Q: The target is a PilZ domain-containing protein from Psychromonas, possibly just one domain of it.

Target sequence: MLITHDERRVFQRMEVKANVKIIKGEMEISGLCNDLSSTGMSLQVMEPVLRAGDNIKVILDTQNSRFVPLDVEANVLRVKEEAGRFIAAIEFTNFN

Starting nanobody, numbered sequentially along the chain: QVQLQESGGGLVQAGGSLRLSCAASGRTFNILQIGWFRQAPGKEREFVTAILLYTGLTNYADSVKGRFTISRDNAKNTAYLQMNSLKPEDTAVYYCAGKARLGDGAADVVNYWGQGTQVTVSS

Structure prediction before any mutation:
């Protein structure tokens, strides 16, 4: 028996607040993961280097033994500038 | 392609504990997330807890925080729900749910559901 509204929203996003490394081409960027789902992530970066349509690699390794390192390829869906920082919504395209 | 089978349900007195298992079989390589939902008689199915298999990150419904713990054994393709300090309000059919990626595109995800296992907590 399924939830009656949207099959794709069976599971909720999880708040994380952990450091990430973002790789775009040869560029390596530090950021913060705000939240995470099985298919996507919200990232915060301090530099205006991500654009909608970008393909990136994201590595989440918190050094926290409760979290296993995540290493995924993703597409940037949208970017919003807010208070001198950049919030990117990304969609995972491949897991390594 | 993926089948989920719950086990461990039963009758328990209030204050007691039960441990549910959700064993995944079939093409389990692509399972991204497992969780638990429950449905009491006359109520809508509600979220209980979930775990992201790649990270181990978890979340819980407020009504079960501090009493229920989800865990995983990736080698056995199994998720567990440890239920402590059970209350009569926890009485429900408990469903395991899984999300799996069928292809390499982000839109190629499918949810799978188990058949349910009854948990009855008597006062």
């Amino acid at each position: 028996m399924l939830i009656t509204h949207d099959e794709r929203r069976v599971f909720q996003r999880m708040e994380v607040k952990a450091n990430v490394k973002i790789i775009k081409g040869e560029m390596e960027i530090s950021g913060l993961c705000n939240d995470l789902s099985s298919t996507g992530m919200s990232l915060q970066v301090m530099e205006p280097v991500l654009r909608a349509g970008d393909n990136i690699k994201v590595i989440l390794d918190t050094q926290n033994s409760r979290f296993v390192p995540l290493d995924v390829e993703a597409n940037v869906l949208r970017v919003k500038e807010e208070a001198g920082r950049f919030i990117a919504a990304i969609e995972f395209t491949n897991f390594n | 392609q993926v089948q989920l089978q719950e086990s461990g349900g039963g009758l328990v007195q209030a204050g007691g504990s039960l441990r549910l298992s959700c064993a995944a079989s079939g093409r389990t390589f692509n399972i991204l997330q497992i969780g638990w939902f429950r449905q009491a008689p006359g109520k809508e199915r509600e979220f209980v807890t979930a775990i992201l298999l790649y990270t181990g990150l978890t979340n819980y419904a407020d009504s079960v925080k501090g009493r229920f713990t989800i865990s995983r054994d990736n080698a056995k393709n199994t998720a567990y729900l440890q239920m402590n300090s059970l209350k009569p309000e926890d009485t429900a059919v408990y469903y395991c749910a899984g999300k799996a990626r069928l292809g390499d595109g982000a839109a190629d995800v499918v949810n799978y559901w188990g058949q349910g296992t009854q948990v009855t907590v008597s006062s």

All structures and outcomes here are computed predictions, untested by experiment.

What does the first trial, L32D/T55I, do?

A: Predicted binding is reduced. In the starting nanobody, Leu32 of CDR1 lies against the target's Ser38 and Phe95, while Thr55 of CDR2 touches Leu70 and shares a backbone hydrogen bond with Val68. The variant has no reliable placement. A charge beside Phe95 may be unwelcome, but either change could be responsible.

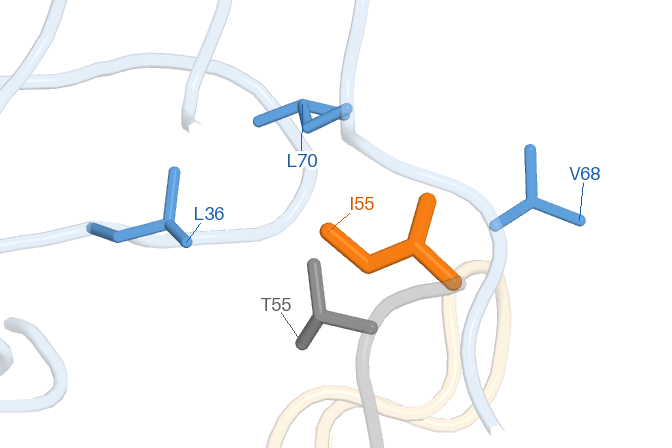
T55I near Leu36, Val68 and Leu70, with the old side chain gray, the new one orange and target residues blue, as in all close-ups. In every panel, a dashed line is a polar contact in that particular model; the description keeps to bonds found in a majority of the models.

Q: What about L52P in CDR2?

A: It reduces predicted binding, and the complex becomes uncertain. Leu52 covers the target's Met14, Leu36, Ser37 and Ser38. Proline has less reach and constrains the backbone, so it probably cannot fill that space.

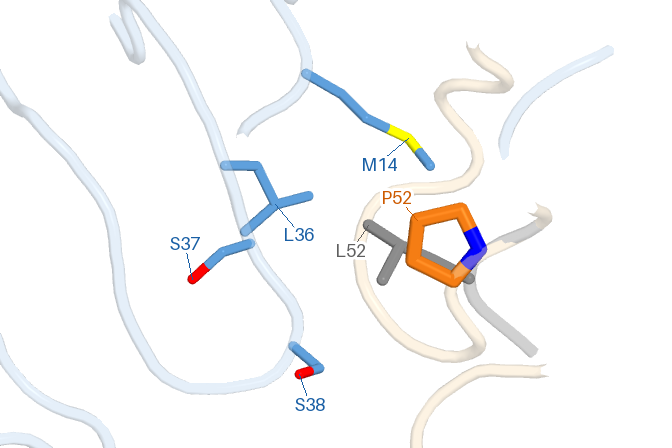
L52P laid onto the earlier design's pose, with Met14, Leu36, Ser37 and Ser38.

Q: And I34V/K99E?

A: Predicted binding is greatly improved, and this becomes the parent sequence. In CDR3, Glu99 keeps lysine's contact with the target's Phe11 and hydrogen bond to Ser38, and adds a salt bridge to Arg9. The nanobody's Ala97 also reaches Phe11, and its Asn111 bonds to the Arg8 backbone. CDR1 position 34 only grazes Phe11 before and after. An acid plausibly suits this arginine-rich loop, though the two changes are not separated.

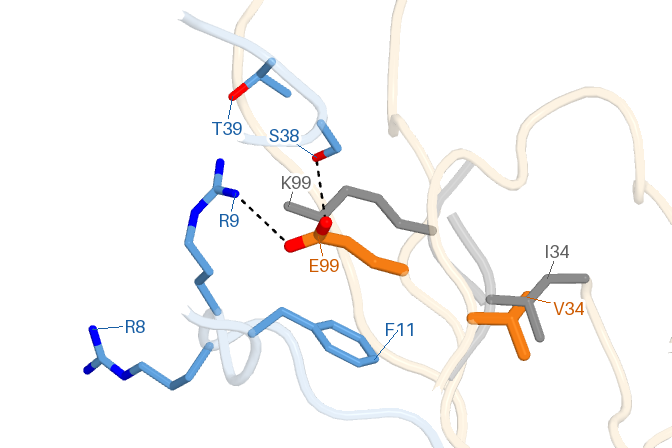
K99E and I34V, with Arg8, Arg9, Phe11, Ser38 and Thr39.

Q: How does A50Y/Y54F fare in CDR2?

A: Predicted binding is reduced. Tyr50 keeps alanine's contact with the target's Phe11, reaches Met14 and hydrogen-bonds to the Gln12 backbone. Phe54 retains Leu70 and Phe95 and adds Ser38. However, the nanobody's Leu52 and Asn59 lose Met14, and its Ala97 loses Phe11. The larger residue at 50 may displace its neighbors, although the hydroxyl lost at 54 could also matter.

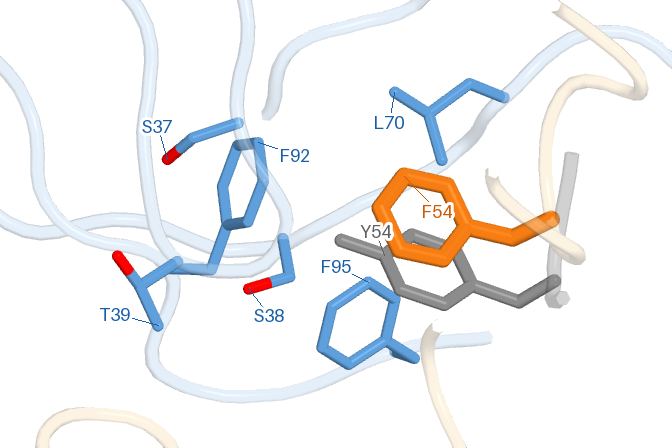
Y54F, with Ser38, Leu70, Phe92 and Phe95.

Q: What happens with V110F in CDR3?

A: Predicted binding is sharply reduced. Val110 rests against the target's His5 and Glu7, whereas the phenylalanine variant settles into no convincing arrangement. The ring may be too bulky beside this N-terminal stretch.

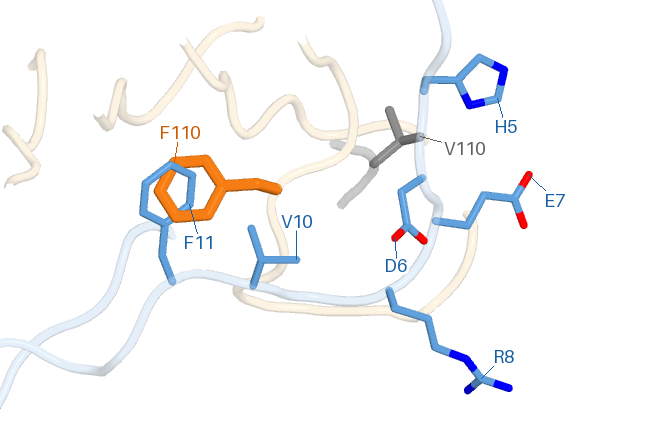
V110F laid onto the earlier design's pose, with His5, Glu7, Arg8 and Val10.

Q: And A97Q?

A: This brings a large reduction in predicted binding. Ala97, at the base of CDR3, touches the target's Phe11, and with glutamine the binding mode is unclear. A longer side chain probably takes up room that the Phe11 ring needs.

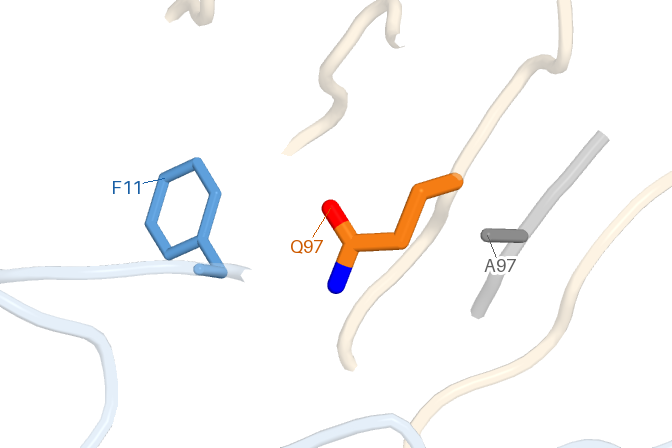
A97Q beside Phe11.

Q: What comes of A50I/A97Y?

A: Predicted binding is strongly reduced, with no dependable model of the complex. Both nanobody alanines border the target's Phe11, and both replacements are larger. Crowding would fit the earlier trials at these positions, though this one cannot divide the blame.

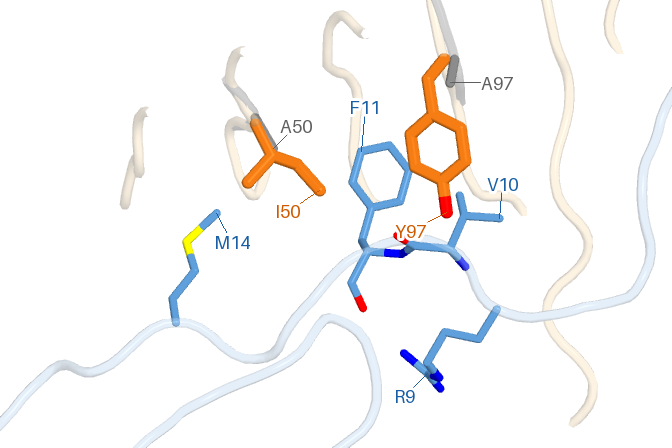
A50I/A97Y laid onto the earlier design's pose, with Val10, Phe11 and Met14.

Q: What is the effect of T58L in CDR2?

A: Predicted binding is reduced. Thr58 only brushes the target's Met14, and leucine makes no consistent contact. So small a difference does not really explain the result.

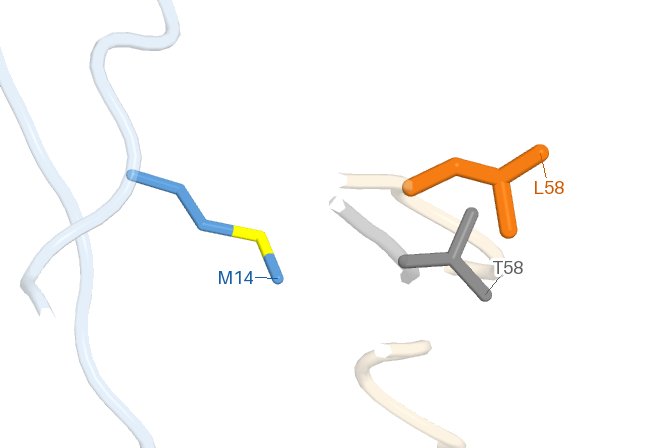
T58L near Met14.

Q: How about Y54G/Y112N?

A: The pair reduces predicted binding. Tyr54 in CDR2 lies against the target's Leu70 and Phe95, and Tyr112 in CDR3 against His5. Neither replacement stays in touch with the target. Losing aromatic surface is the likely cost, but each ring's share is unknown.

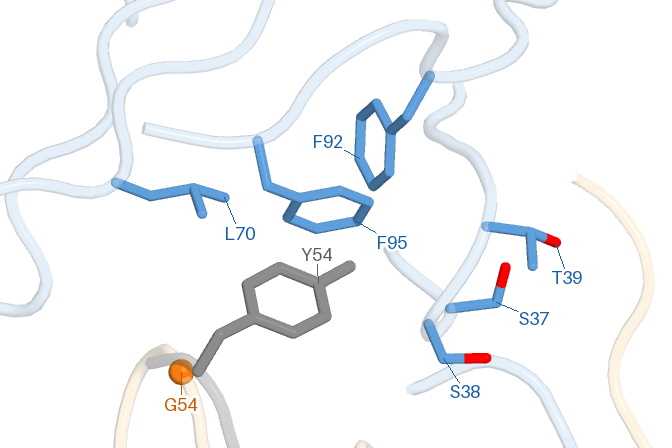
Y54G, with Ser38, Leu70, Phe92 and Phe95.

Q: What does L52F do?

A: Predicted binding is improved, so Phe52 joins the parent sequence. The ring keeps the target's Met14, Leu36 and Ser38, and trades Ser37 for Leu70. Nearby, the nanobody's Ile51 meets Phe67, Leu32 touches Phe95 and Gln33 hydrogen-bonds to Ser38, while Ala107 leaves Glu91. Phenylalanine seems to span this hydrophobic patch more fully than leucine.

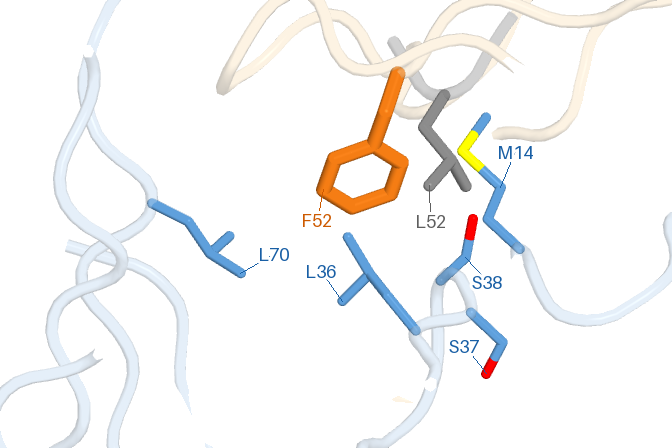
L52F, with Met14, Leu36, Ser38 and Leu70.

Q: And T55V?

A: Predicted binding is essentially unchanged, and the parent sequence keeps threonine. Val55 retains the target's Leu60 and Leu70, adds Thr62 and Pro69, and forms a backbone hydrogen bond with Val68. Meanwhile the nanobody's Tyr54 loses its own bond to Val68, Phe52 loses Ser38, and Leu57 shifts from Leu60 to Leu36. With these similarly shaped side chains, gains and losses appear to cancel.

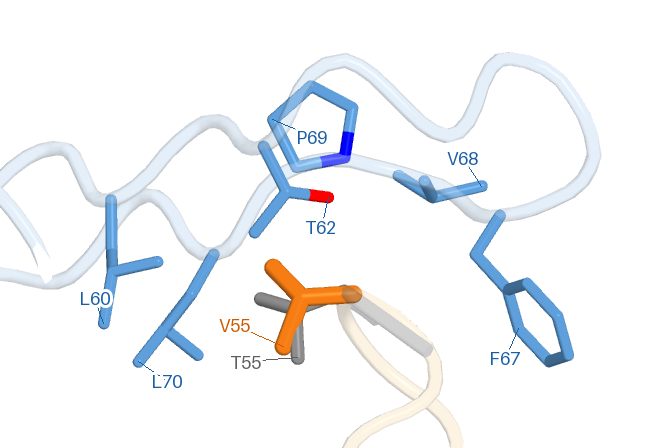
T55V, with Leu60, Thr62, Val68, Pro69 and Leu70.

Q: What happens with F52N?

A: Predicted binding is heavily reduced, and the nanobody finds no well-defined position. Phe52 sits among the target's Met14, Leu36, Ser38 and Leu70, mostly nonpolar neighbors that offer an amide little. The results for leucine, proline, phenylalanine and asparagine together suggest a need for a large hydrophobic side chain.

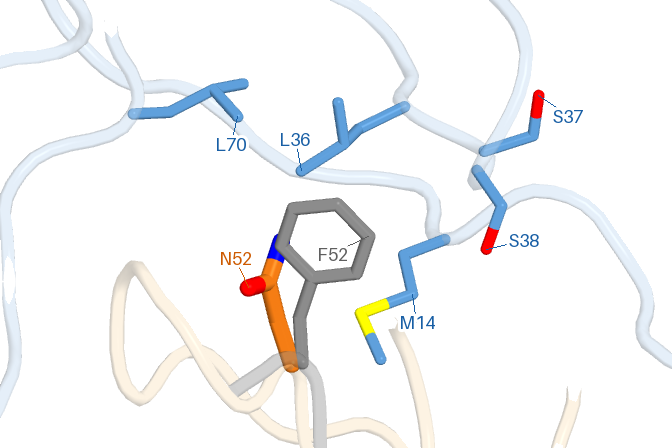
F52N laid onto the earlier design's pose, with Met14, Leu36, Ser38 and Leu70.

Q: How does L32Y/G56E turn out?

A: Predicted binding is greatly reduced. Tyr32 keeps the target's Phe95 but loses Ser38, and Glu56 lies against Phe67, which glycine hardly reached. Elsewhere in CDR2, Ile51 loses Phe67, Phe52 trades Leu70 for Ser37, and Tyr54 loses its backbone bond to Val68. Either added bulk at 32 or a charged side chain at 56 might unseat the loop.

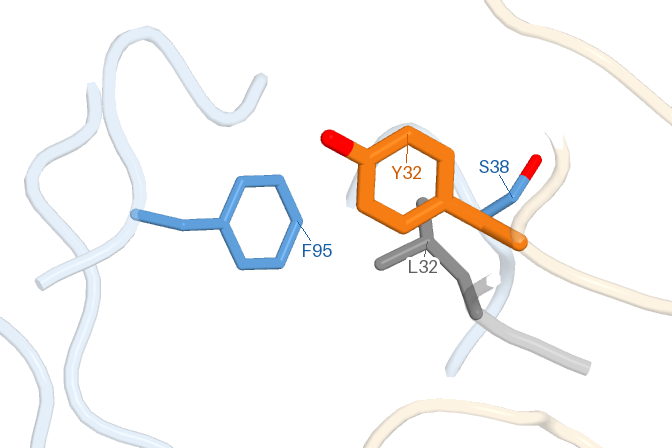
L32Y, with Ser38 and Phe95.

Q: And E99R?

A: The reduction in predicted binding is large. In the current parent sequence, Glu99 touches the target's Phe11 and hydrogen-bonds to Ser38, while the arginine variant cannot be placed with confidence. Repulsion from the target's Arg8 and Arg9 is plausible, as is crowding. Since the lysine design also fares much worse, an acid seems preferable here.

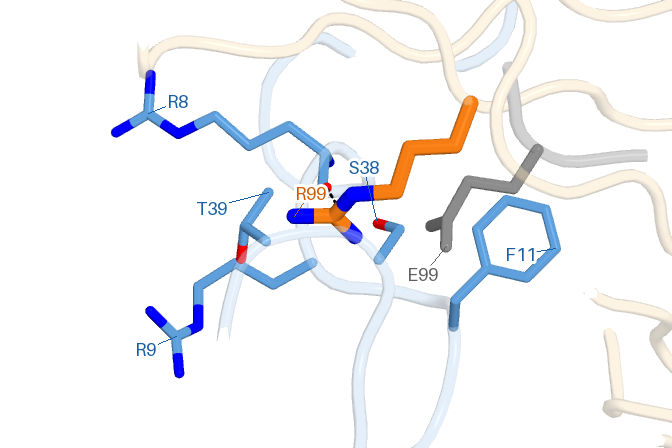
E99R, with Arg8, Arg9, Phe11 and Ser38.

Q: What about Q33M in CDR1?

A: It improves predicted binding and enters the parent sequence. Met33 gives up glutamine's hydrogen bond to the target's Ser38, but keeps Phe11 and adds Met14. The nanobody's framework Phe47 now meets Phe11 and Gln12, and Thr55 reaches Thr62, although Phe52 loses Ser38. A flexible nonpolar chain between Phe11 and Met14 is apparently worth more than the hydrogen bond.

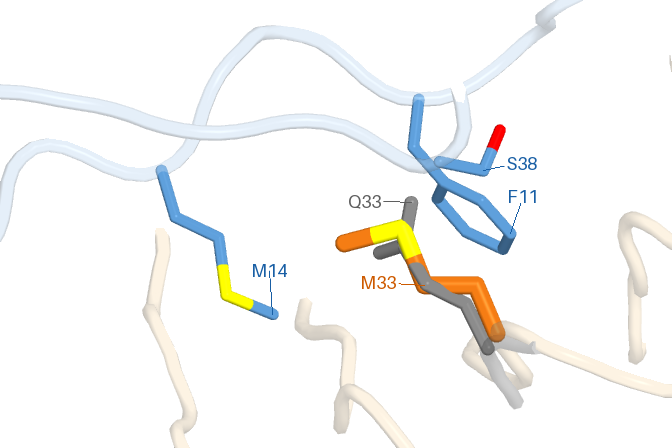
Q33M, with Phe11, Met14 and Ser38.

Q: What does F29S/T55V do?

A: Predicted binding is about the same, so neither change is kept. CDR1 position 29 has no stable target contact with either residue. Val55 exchanges threonine's contact and hydrogen bond with the target's Thr62 for contacts with Leu60, Pro69 and Leu70, while the nanobody's Leu57 loses Leu60 and Thr62. This again looks like an even trade.

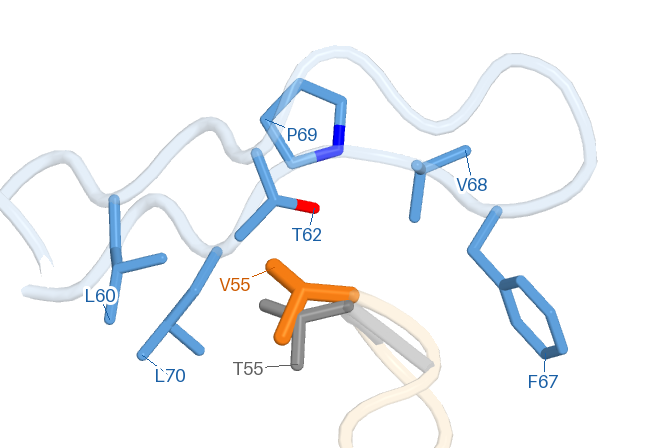
T55V, with Leu60, Thr62, Pro69 and Leu70.

Q: Which design is best overall?

A: The one carrying Q33M/I34V/L52F/K99E, whose predicted binding is greatly improved over the start and whose interface is modelled confidently.

Final sequence: QVQLQESGGGLVQAGGSLRLSCAASGRTFNILMVGWFRQAPGKEREFVTAIFLYTGLTNYADSVKGRFTISRDNAKNTAYLQMNSLKPEDTAVYYCAGEARLGDGAADVVNYWGQGTQVTVSS

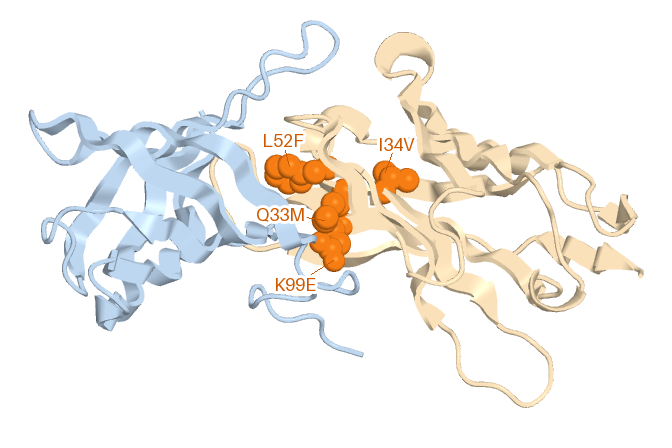
The whole final complex, with the target pale blue, the nanobody pale orange and side chains that differ from the start as orange spheres.

Q: What does this target want from a binder?

A: The predictions favor a snug nonpolar cradle for the target's Val10 and Phe11, formed by the nanobody's Met33, Phe37, Phe47, Trp113 and the small Ala50 and Ala97. Beside it they favor an acid at 99: in the final model, Glu99 touches the target's Arg9 and hydrogen-bonds to Ser38 and the backbone of Val10 and Phe11.

The target's Met14, Leu36 and Leu70 suit a large hydrophobe at nanobody position 52, with phenylalanine the best tried. Leu32 and Tyr54 cover the target's Phe95, and Tyr54 also bonds to the Val68 backbone. Position 55 accepts threonine or valine.

The predictions disfavor a positive charge at 99, proline or asparagine at 52, a larger residue at 97, phenylalanine at 110 and leucine at 58. Enlarging 50 or 56, replacing Leu32 and removing the tyrosines at 54 or 112 also look risky, though that evidence comes only from paired changes.